The target is a cyclic nucleotide-binding domain-containing protein from Pseudomonadota: MNSVLKLCQGLPEQRFAPAEVLLAEGGTDGKLYVLIEGEVEISKENIALHSQDDSGAIFGEISVLLNLPRTATVTATRPCRAYRIDDGAAFLRDHPDFAIHLSTLLARRLHSITGYLVDLKRQFADHADHFGLVDEVLDNLLYQQPWPLPDDTERYPQ

The starting design is a 66-residue minibinder: NNRRRRRERSFKKLRKLYDYYYRRIERARRRGDDDEAERLYEEFKSKFAALILHYLFSQQLLSFNV

Predicted starting complex, target first:
Amino acid sequence: MNSVLKLCQGLPEQRFAPAEVLLAEGGTDGKLYVLIEGEVEISKENIALHSQDDSGAIFGEISVLLNLPRTATVTATRPCRAYRIDDGAAFLRDHPDFAIHLSTLLARRLHSITGYLVDLKRQFADHADHFGLVDEVLDNLLYQQPWPLPDDTERYPQ
Amino acid sequence: NNRRRRRERSFKKLRKLYDYYYRRIERARRRGDDDEAERLYEEFKSKFAALILHYLFSQQLLSFNV
Repeated sequence: MNSVLKLCQGLPEQRFAPAEVLLAEGGTDGKLYVLIEGEVEISKENIALHSQDDSGAIFGEISVLLNLPRTATVTATRPCRAYRIDDGAAFLRDHPDFAIHLSTLLARRLHSITGYLVDLKRQFADHADHFGLVDEVLDNLLYQQPWPLPDDTERYPQ
Repeated sequence: NNRRRRRERSFKKLRKLYDYYYRRIERARRRGDDDEAERLYEEFKSKFAALILHYLFSQQLLSFNV
């Protein structure tokens, strides 16, 4: 059993048929899902961005952590089973082992993204990046993420 | 390793896309077609960012606010 799925034992399971929506763009329901089995598609403005079928994949964490509306839709593309967490914020406060797992995952992603972007910038350095094309794209990607909080100790109101 | 190979393939795709648009933008500029050059530039930015995002999602390095 996947280690994150062990942390979800006792949570209610929910089944989704193909085309059913797990999380909708613009939603604020505060839920988290942890995929047990199946496949989902992540889309924004009706544009498919990515498919995910990894057992233990977590959905909805960014909206819950940052207290923001969802910016993408998660839709089942095959029959799915998932653990449902109705109040993600409360669950993270009450389950530090799950919260540490999620924090480690996010830190690892940030580290890998940073390494990829540095390597990408190096790949284009020798071309003098005509028109500033690469730098502008990288700035756009960074702008789409919330800039670090003005004060690291400040929390957003709930 | 497999992660290094996937990374290199991603960079090859990005370089091909960059070279393709650079030459088309340059040709449009030589003809004095500034509107076409600007349209190609905006199209390049969109496609270049999309390839980067697709790679990051395929490696599960990026999660949209879902």

The binder lays two helices across a helical face of the target that includes Y116, L120, F124, L133, V137 and L141, with the target's F131 on an adjoining loop. The binder's C-terminal tail reaches toward the target's strands around L49 and F59. Every structure and every effect on binding described here is predicted by computation, not measured. Each variant swaps residues in the best binder so far, the incumbent, and is compared with it.

We begin in the tail, with N to Q at position 65 and V to T at 66. Both original residues hydrogen-bond to the target's backbone, N65 around T71 and V66 at G60. Predicted binding is essentially unchanged, and the starting design stays. The new residues settle against the target's F59, suggesting that the tail can trade one arrangement for another.

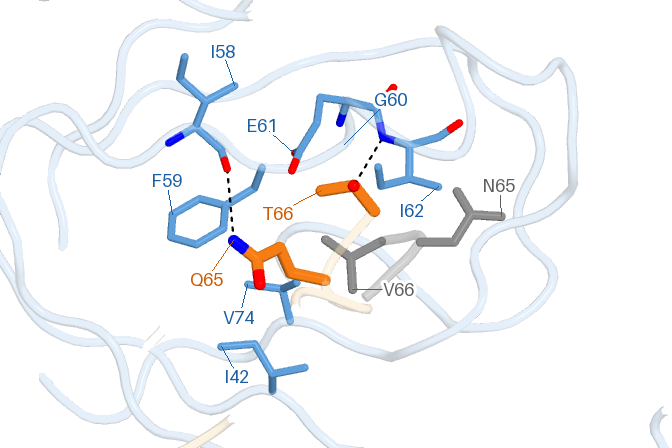
V to T at 66 and N to Q at 65 near the target's F59, G60 and I62, with old side chains gray, new ones orange and target residues blue. Each close-up shows one of several predicted models, with close polar atoms joined by dashes; the discussion ignores those that don't recur across predictions.

The next variant makes R to S at position 7 and Y to E at 18, both in the first helix. R7 forms a salt bridge with the target's D119 and lies on Y116, while Y18 rests on its F124 and L133. Predicted affinity decreases. The variant cannot be placed reliably, so any reason is a guess: serine may be too short, or glutamate ill suited to a hydrophobic patch.

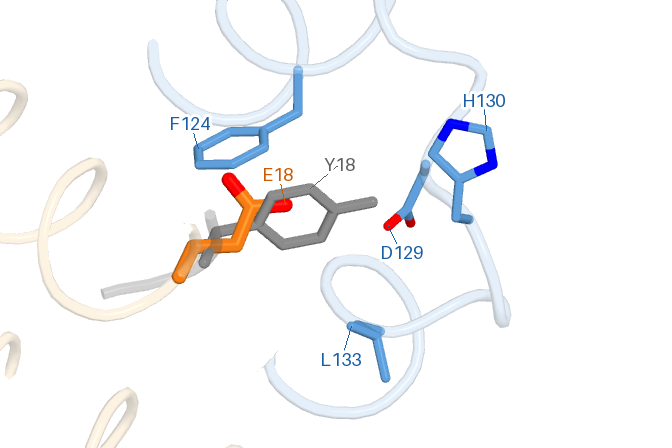
Y to E at 18, overlaid on the earlier pose, with the target's F124, H130 and L133.

R to L at position 3 comes with I to D at 52. R3 only grazes the target's S112, whereas I52, in the second helix, sits against its L120 and L141. The modelled interaction gets much weaker, again without a trustworthy pose. Burying a carboxylate between leucines is the likelier cause, though the swaps are not separated.

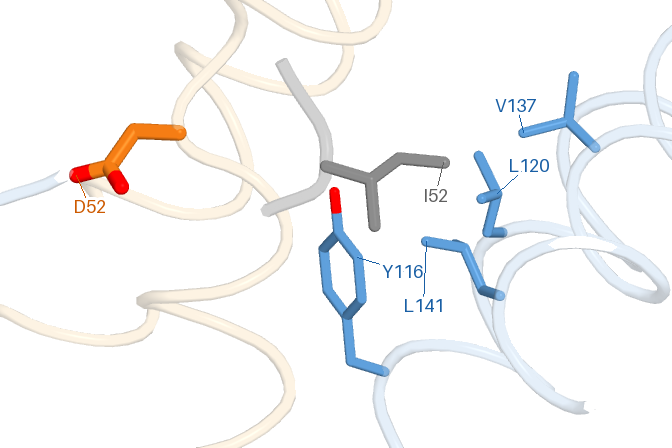
I to D at 52, overlaid on the earlier pose, among the target's L120, V137 and L141.

With Y to H at position 22 and F to M at 44, the affected contacts are Y22 on the target's H130 and F131, and F44 on its L133. Predicted affinity holds about level. H22 merely brushes the target's D129, but M44 still covers L133 and the binder's Y18 picks up H130, which may compensate.

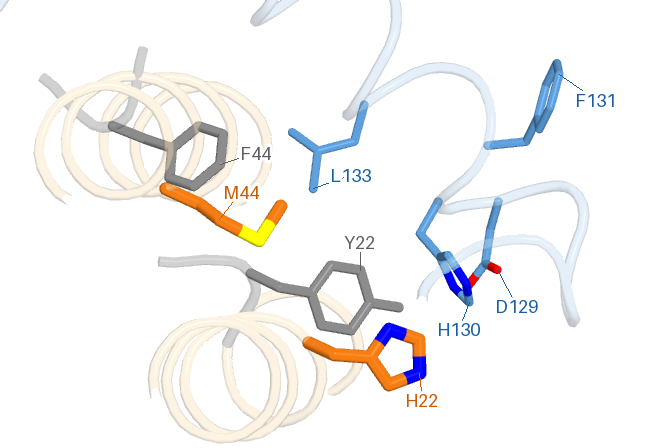
Y to H at 22 and F to M at 44 beside the target's D129, H130, F131 and L133.

Back in the tail, S to L at position 63 joins N to Q at 65. S63 hydrogen-bonds to the target's E61, and N65 to the backbone around its T71. There is no appreciable change in predicted binding. L63 finds the target's H50 and Q65 has no lasting partner, so the original hydrogen bonds look dispensable.

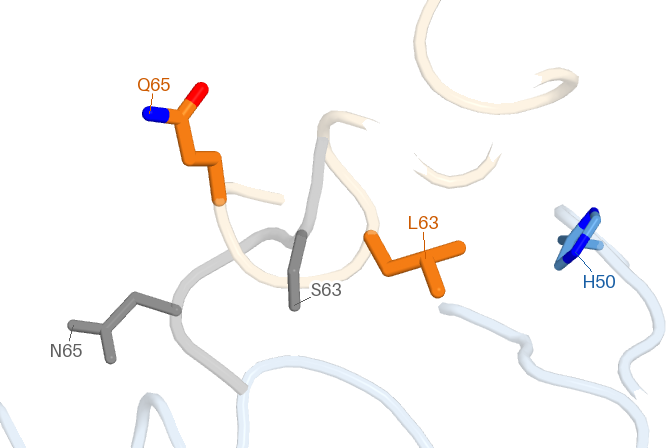
N to Q at 65 and S to L at 63 with the target's H50, the old binder overlaid on the new pose.

Now take Y to K at position 41 and S to Y at 63. Y41 touches the target's L133 and hydrogen-bonds to E136, and S63 again starts from the target's E61. Predicted binding is improved, and the incumbent now carries both swaps. K41 lies along the target's F131 and L133, presumably using its aliphatic stem, while Y63 meets its H50 and R109. The ring may offer more surface than leucine did, but either swap could be responsible.

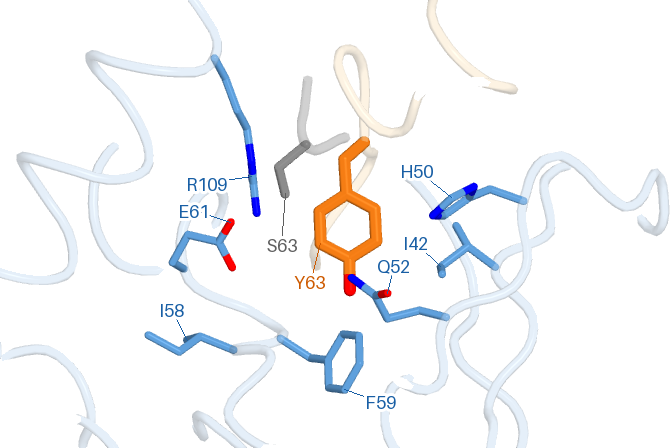
S to Y at 63 near the target's H50, E61 and R109.

Next come K to F at position 45 and N to Y at 65. K45 lies over the target's L133 and V137 and pairs with E136; N65 now makes only glancing contact. The modelled interaction gets weaker. F45 keeps some packing but cannot form the salt bridge, a plausible cost that Y65's backbone hydrogen bonds to the target's T71 and A72 apparently do not repay.

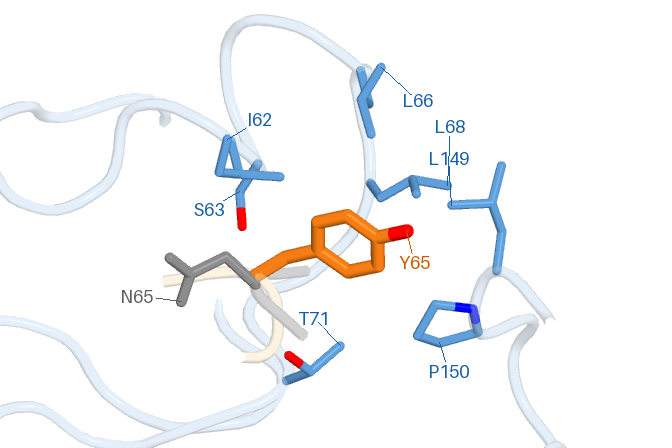
N to Y at 65 near the target's I62, L66 and T71, the old binder overlaid on the new pose.

L to F at position 56 is paired with Q to G at 60. L56 contacts the target's I113 and Y116, and Q60 leans on its H50. Predicted affinity increases, and this becomes the incumbent. F56 extends to the target's L117, while G60 makes little contact. Fuller packing or a freer turn into the tail might explain it, and this pair cannot tell us which.

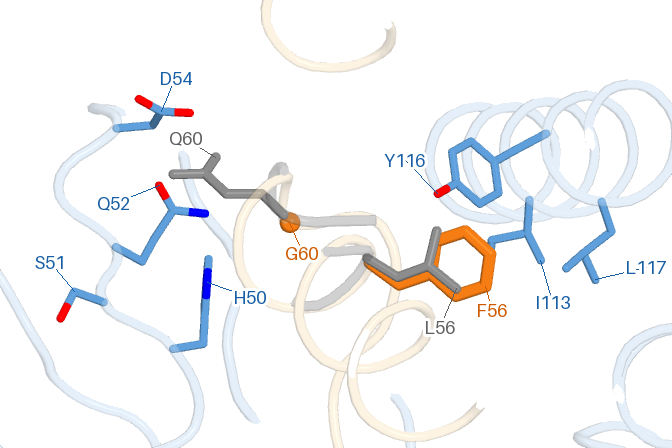
L to F at 56 and Q to G at 60 with the target's H50, I113, Y116 and L117.

The following variant has Y to F at position 55 and V to L at 66. Y55 rests on the target's Y116, and V66 meets its G60 and V74. Predicted binding stays much the same, so neither swap is kept. F55 preserves the ring contact, implying that the hydroxyl adds little, and L66 hardly engages the target.

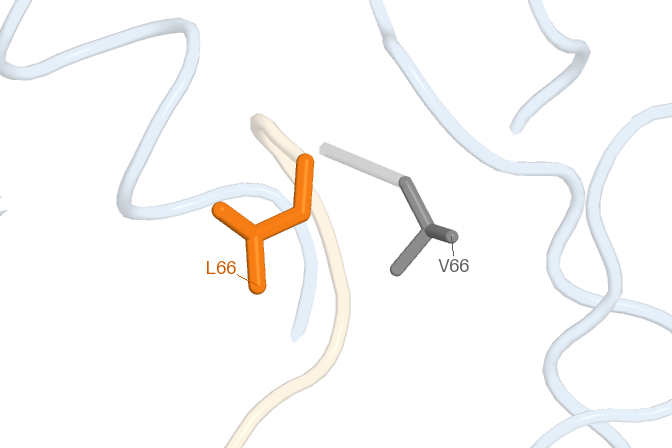
V to L at 66, the old binder overlaid on the new pose, with no target residue near enough to draw.

Four swaps arrive together: R to A at position 7, Y to F at 22, K to I at 41 and L to E at 61. R7 pairs with the target's D119, Y22 and K41 both touch its F131, and L61 nestles against its R109, S112 and I113. Predicted binding is sharply reduced. A7 loses hold, F22 and I41 both miss F131, and E61 of the binder only skims the target's R109. Stripping nonpolar contact from several places at once is the likely problem.

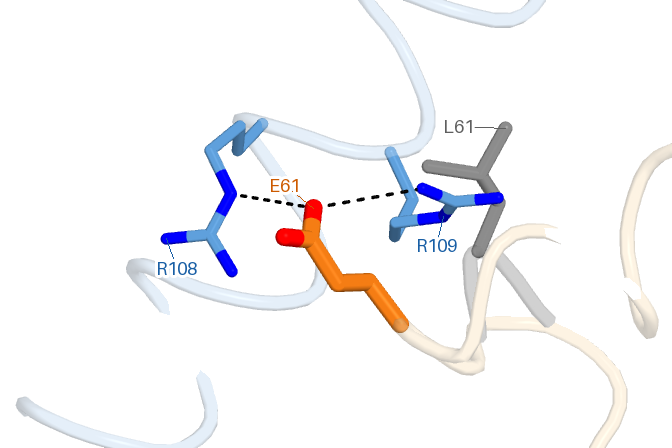
L to E at 61 beside the target's R108 and R109, the old binder overlaid on the new pose.

Another set combines R to Y at position 7, R to F at 15, F to A at 57 and F to G at 64. The arginines engage the target's D119 and Q123 respectively, and both phenylalanines touch its L49. The modelled interaction gets stronger, and all four swaps pass into the incumbent. Y7 keeps contact with the target's Y116 and hydrogen-bonds to D119, so reach may matter more than charge here. F15 spreads over the target's Q123, F124 and H127, A57 still meets L49, and G64 is nearly free. Aromatic packing along the first helix is an attractive explanation, though no swap is isolated.

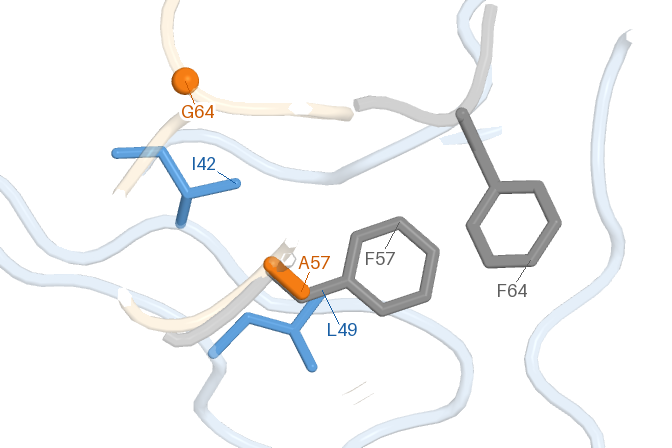
F to G at 64 and F to A at 57 near the target's I42 and L49, the old binder overlaid on the new pose.

In the second helix we try F to V at position 44 and L to Y at 53. F44 covers the target's L133 and V134, and L53 touches its L141. Predicted affinity falls. V44 reaches only L133 and Y53 finds no stable contact, so the hydrophobic face is probably less well filled.

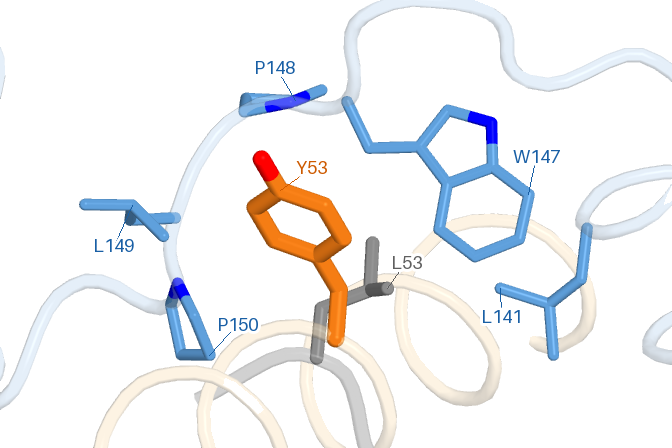
L to Y at 53 with the target's L141, W147 and P148.

Then come L to R at position 14, K to M at 41, F to W at 48 and N to G at 65. L14 sits on the target's L120, K41 on its F131 and L133, and F48 among its F124, V134, V137 and L138; N65 is loosely engaged. Predicted affinity decreases steeply. The contacts explain little, since R14 and W48 keep the same partners and G65 stays peripheral, although M41 loses F131. Charge beside L120 or crowding by tryptophan could contribute.

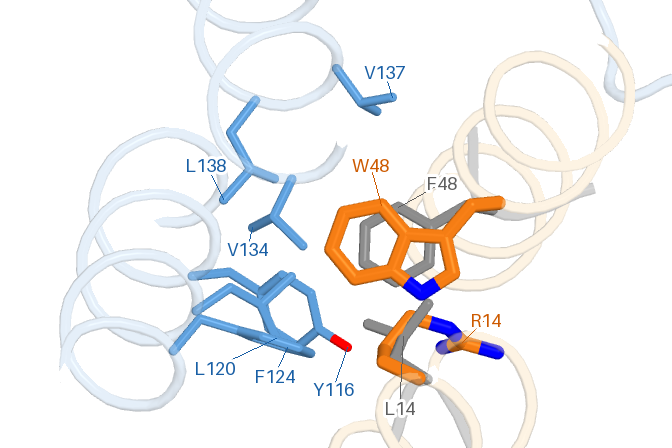
F to W at 48 and L to R at 14 against the target's L120, F124, V134 and V137.

L to M at position 61 accompanies G to E at 64. L61 contacts the target's R109, S112 and I113, while G64 just brushes its I42 and F59. The modelled interaction is about as strong as before. M61 retains R109 and I113. E64 hydrogen-bonds to the target's S63 and T71 but sits close to its E61, where repulsion and desolvation may cancel any gain.

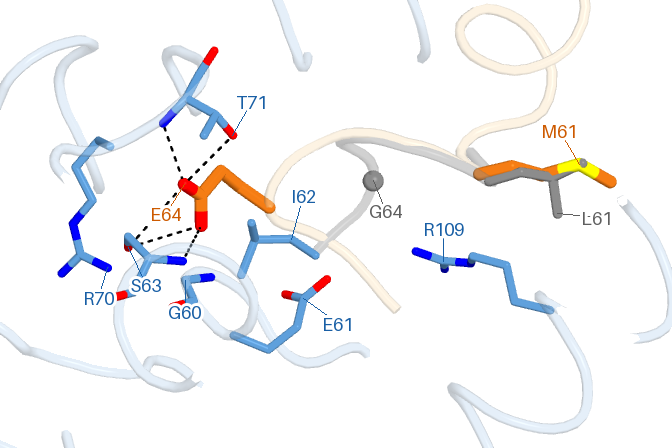
G to E at 64 and L to M at 61 near the target's E61, S63, T71 and R109, the old binder overlaid on the new pose.

Consider I to V at position 52 with Y to W at 55. I52 bridges the target's L120 and L141, and Y55 lies on its Y116. Predicted binding is reduced. The shorter V52 no longer reaches L120, and W55 gains no new partner; the binder's Y7 also loses its hydrogen bond to the target's D119. A gap at L120 is a plausible cause.

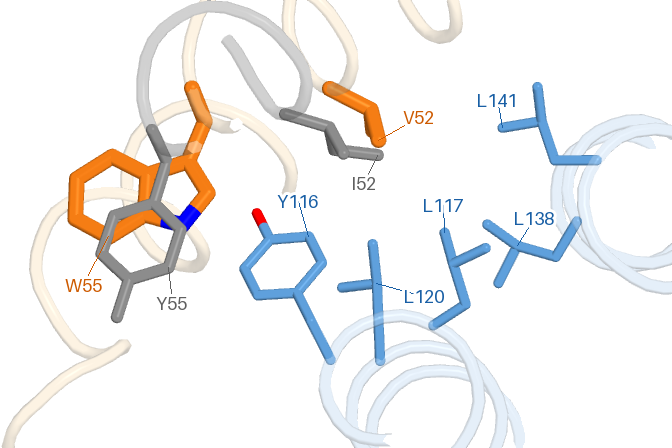
I to V at 52 and Y to W at 55 with the target's Y116, L120 and L141.

A broader variant makes F to K at position 11, F to W at 44, L to V at 61 and N to Y at 65. F11 spans the target's Y116, D119, L120 and Q123, F44 covers its L133 and V134, L61 lies by its S112 and I113, and N65 is barely involved. The modelled interaction weakens greatly. K11 gains a salt bridge to D119 but leaves Y116 and Q123, W44 extends to the target's V137, V61 loses S112, and Y65 has no steady partner. Charge beside L120 is again a suspect, as is poor fit at 44 or 61.

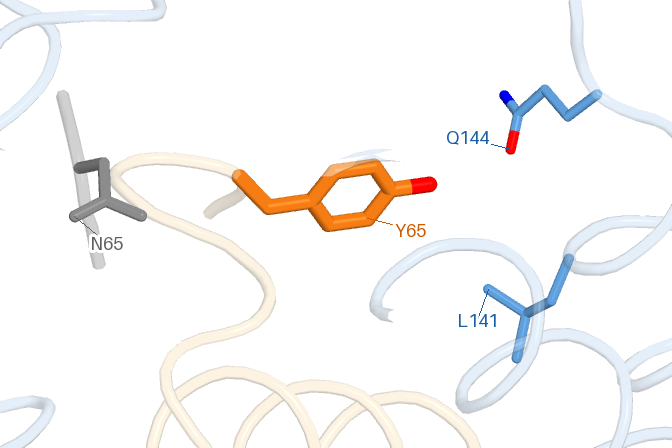
N to Y at 65 near the target's L141 and Q144, the old binder overlaid on the new pose.

F to L at position 11 is tested with F to L at 56. F11 has that same broad footprint, and F56 touches the target's I113, Y116 and L117. Predicted binding is about unchanged, and the incumbent stays. L11 keeps only the target's Q123, and L56 gives up L117. Neither ring seems essential, which cautions against crediting F56 alone for the earlier gain.

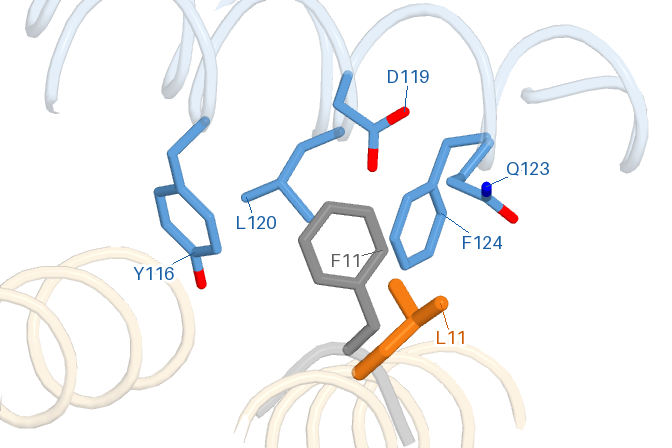
F to L at 11 beside the target's Y116, D119, L120 and Q123.

The best design overall carries Y7, F15, K41, F56, A57, G60, Y63 and G64. Its predicted binding is far better than the starting design's, and its interface is modelled with confidence: NNRRRRYERSFKKLFKLYDYYYRRIERARRRGDDDEAERLKEEFKSKFAALILHYFASQGLLYGNV

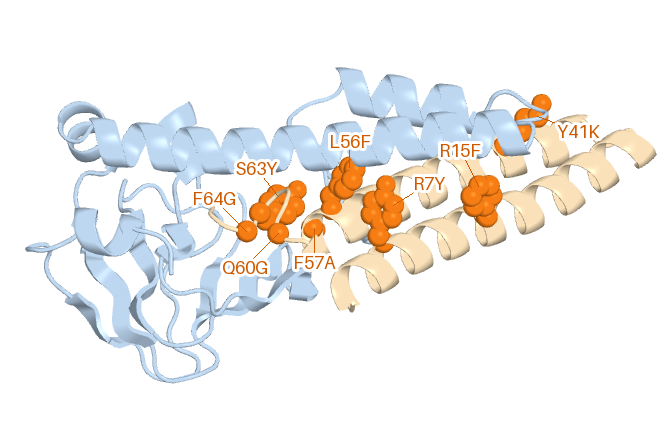
The final complex, target pale blue and binder pale orange, with side chains that differ from the start as orange spheres.

The predictions favor continuous nonpolar coverage of the target's helical face, though every lesson here comes from combined swaps. Binder positions 14, 48 and 52 carry the core around the target's L120, F124, V137 and L141, and do best with the original leucine, phenylalanine and isoleucine. Positions 11 and 56 accept phenylalanine or leucine, 44 phenylalanine or methionine, and 61 leucine or methionine, while leucine suits 53. Aromatic rings fit at 7, 15, 18 and 55, with tyrosine at 7 also satisfying the target's D119. Lysine is favored at 41, along the target's F131, and at 45, opposite its E136. Toward the tail, the best model has small residues at 57, 60 and 64 and tyrosine at 63, and extra hydrogen bonds there bring no evident gain. The predictions argue against charge at 11, 14, 18, 52 or 61, against shortening 7, 44 or 52, and against tryptophan where a smaller ring already fits.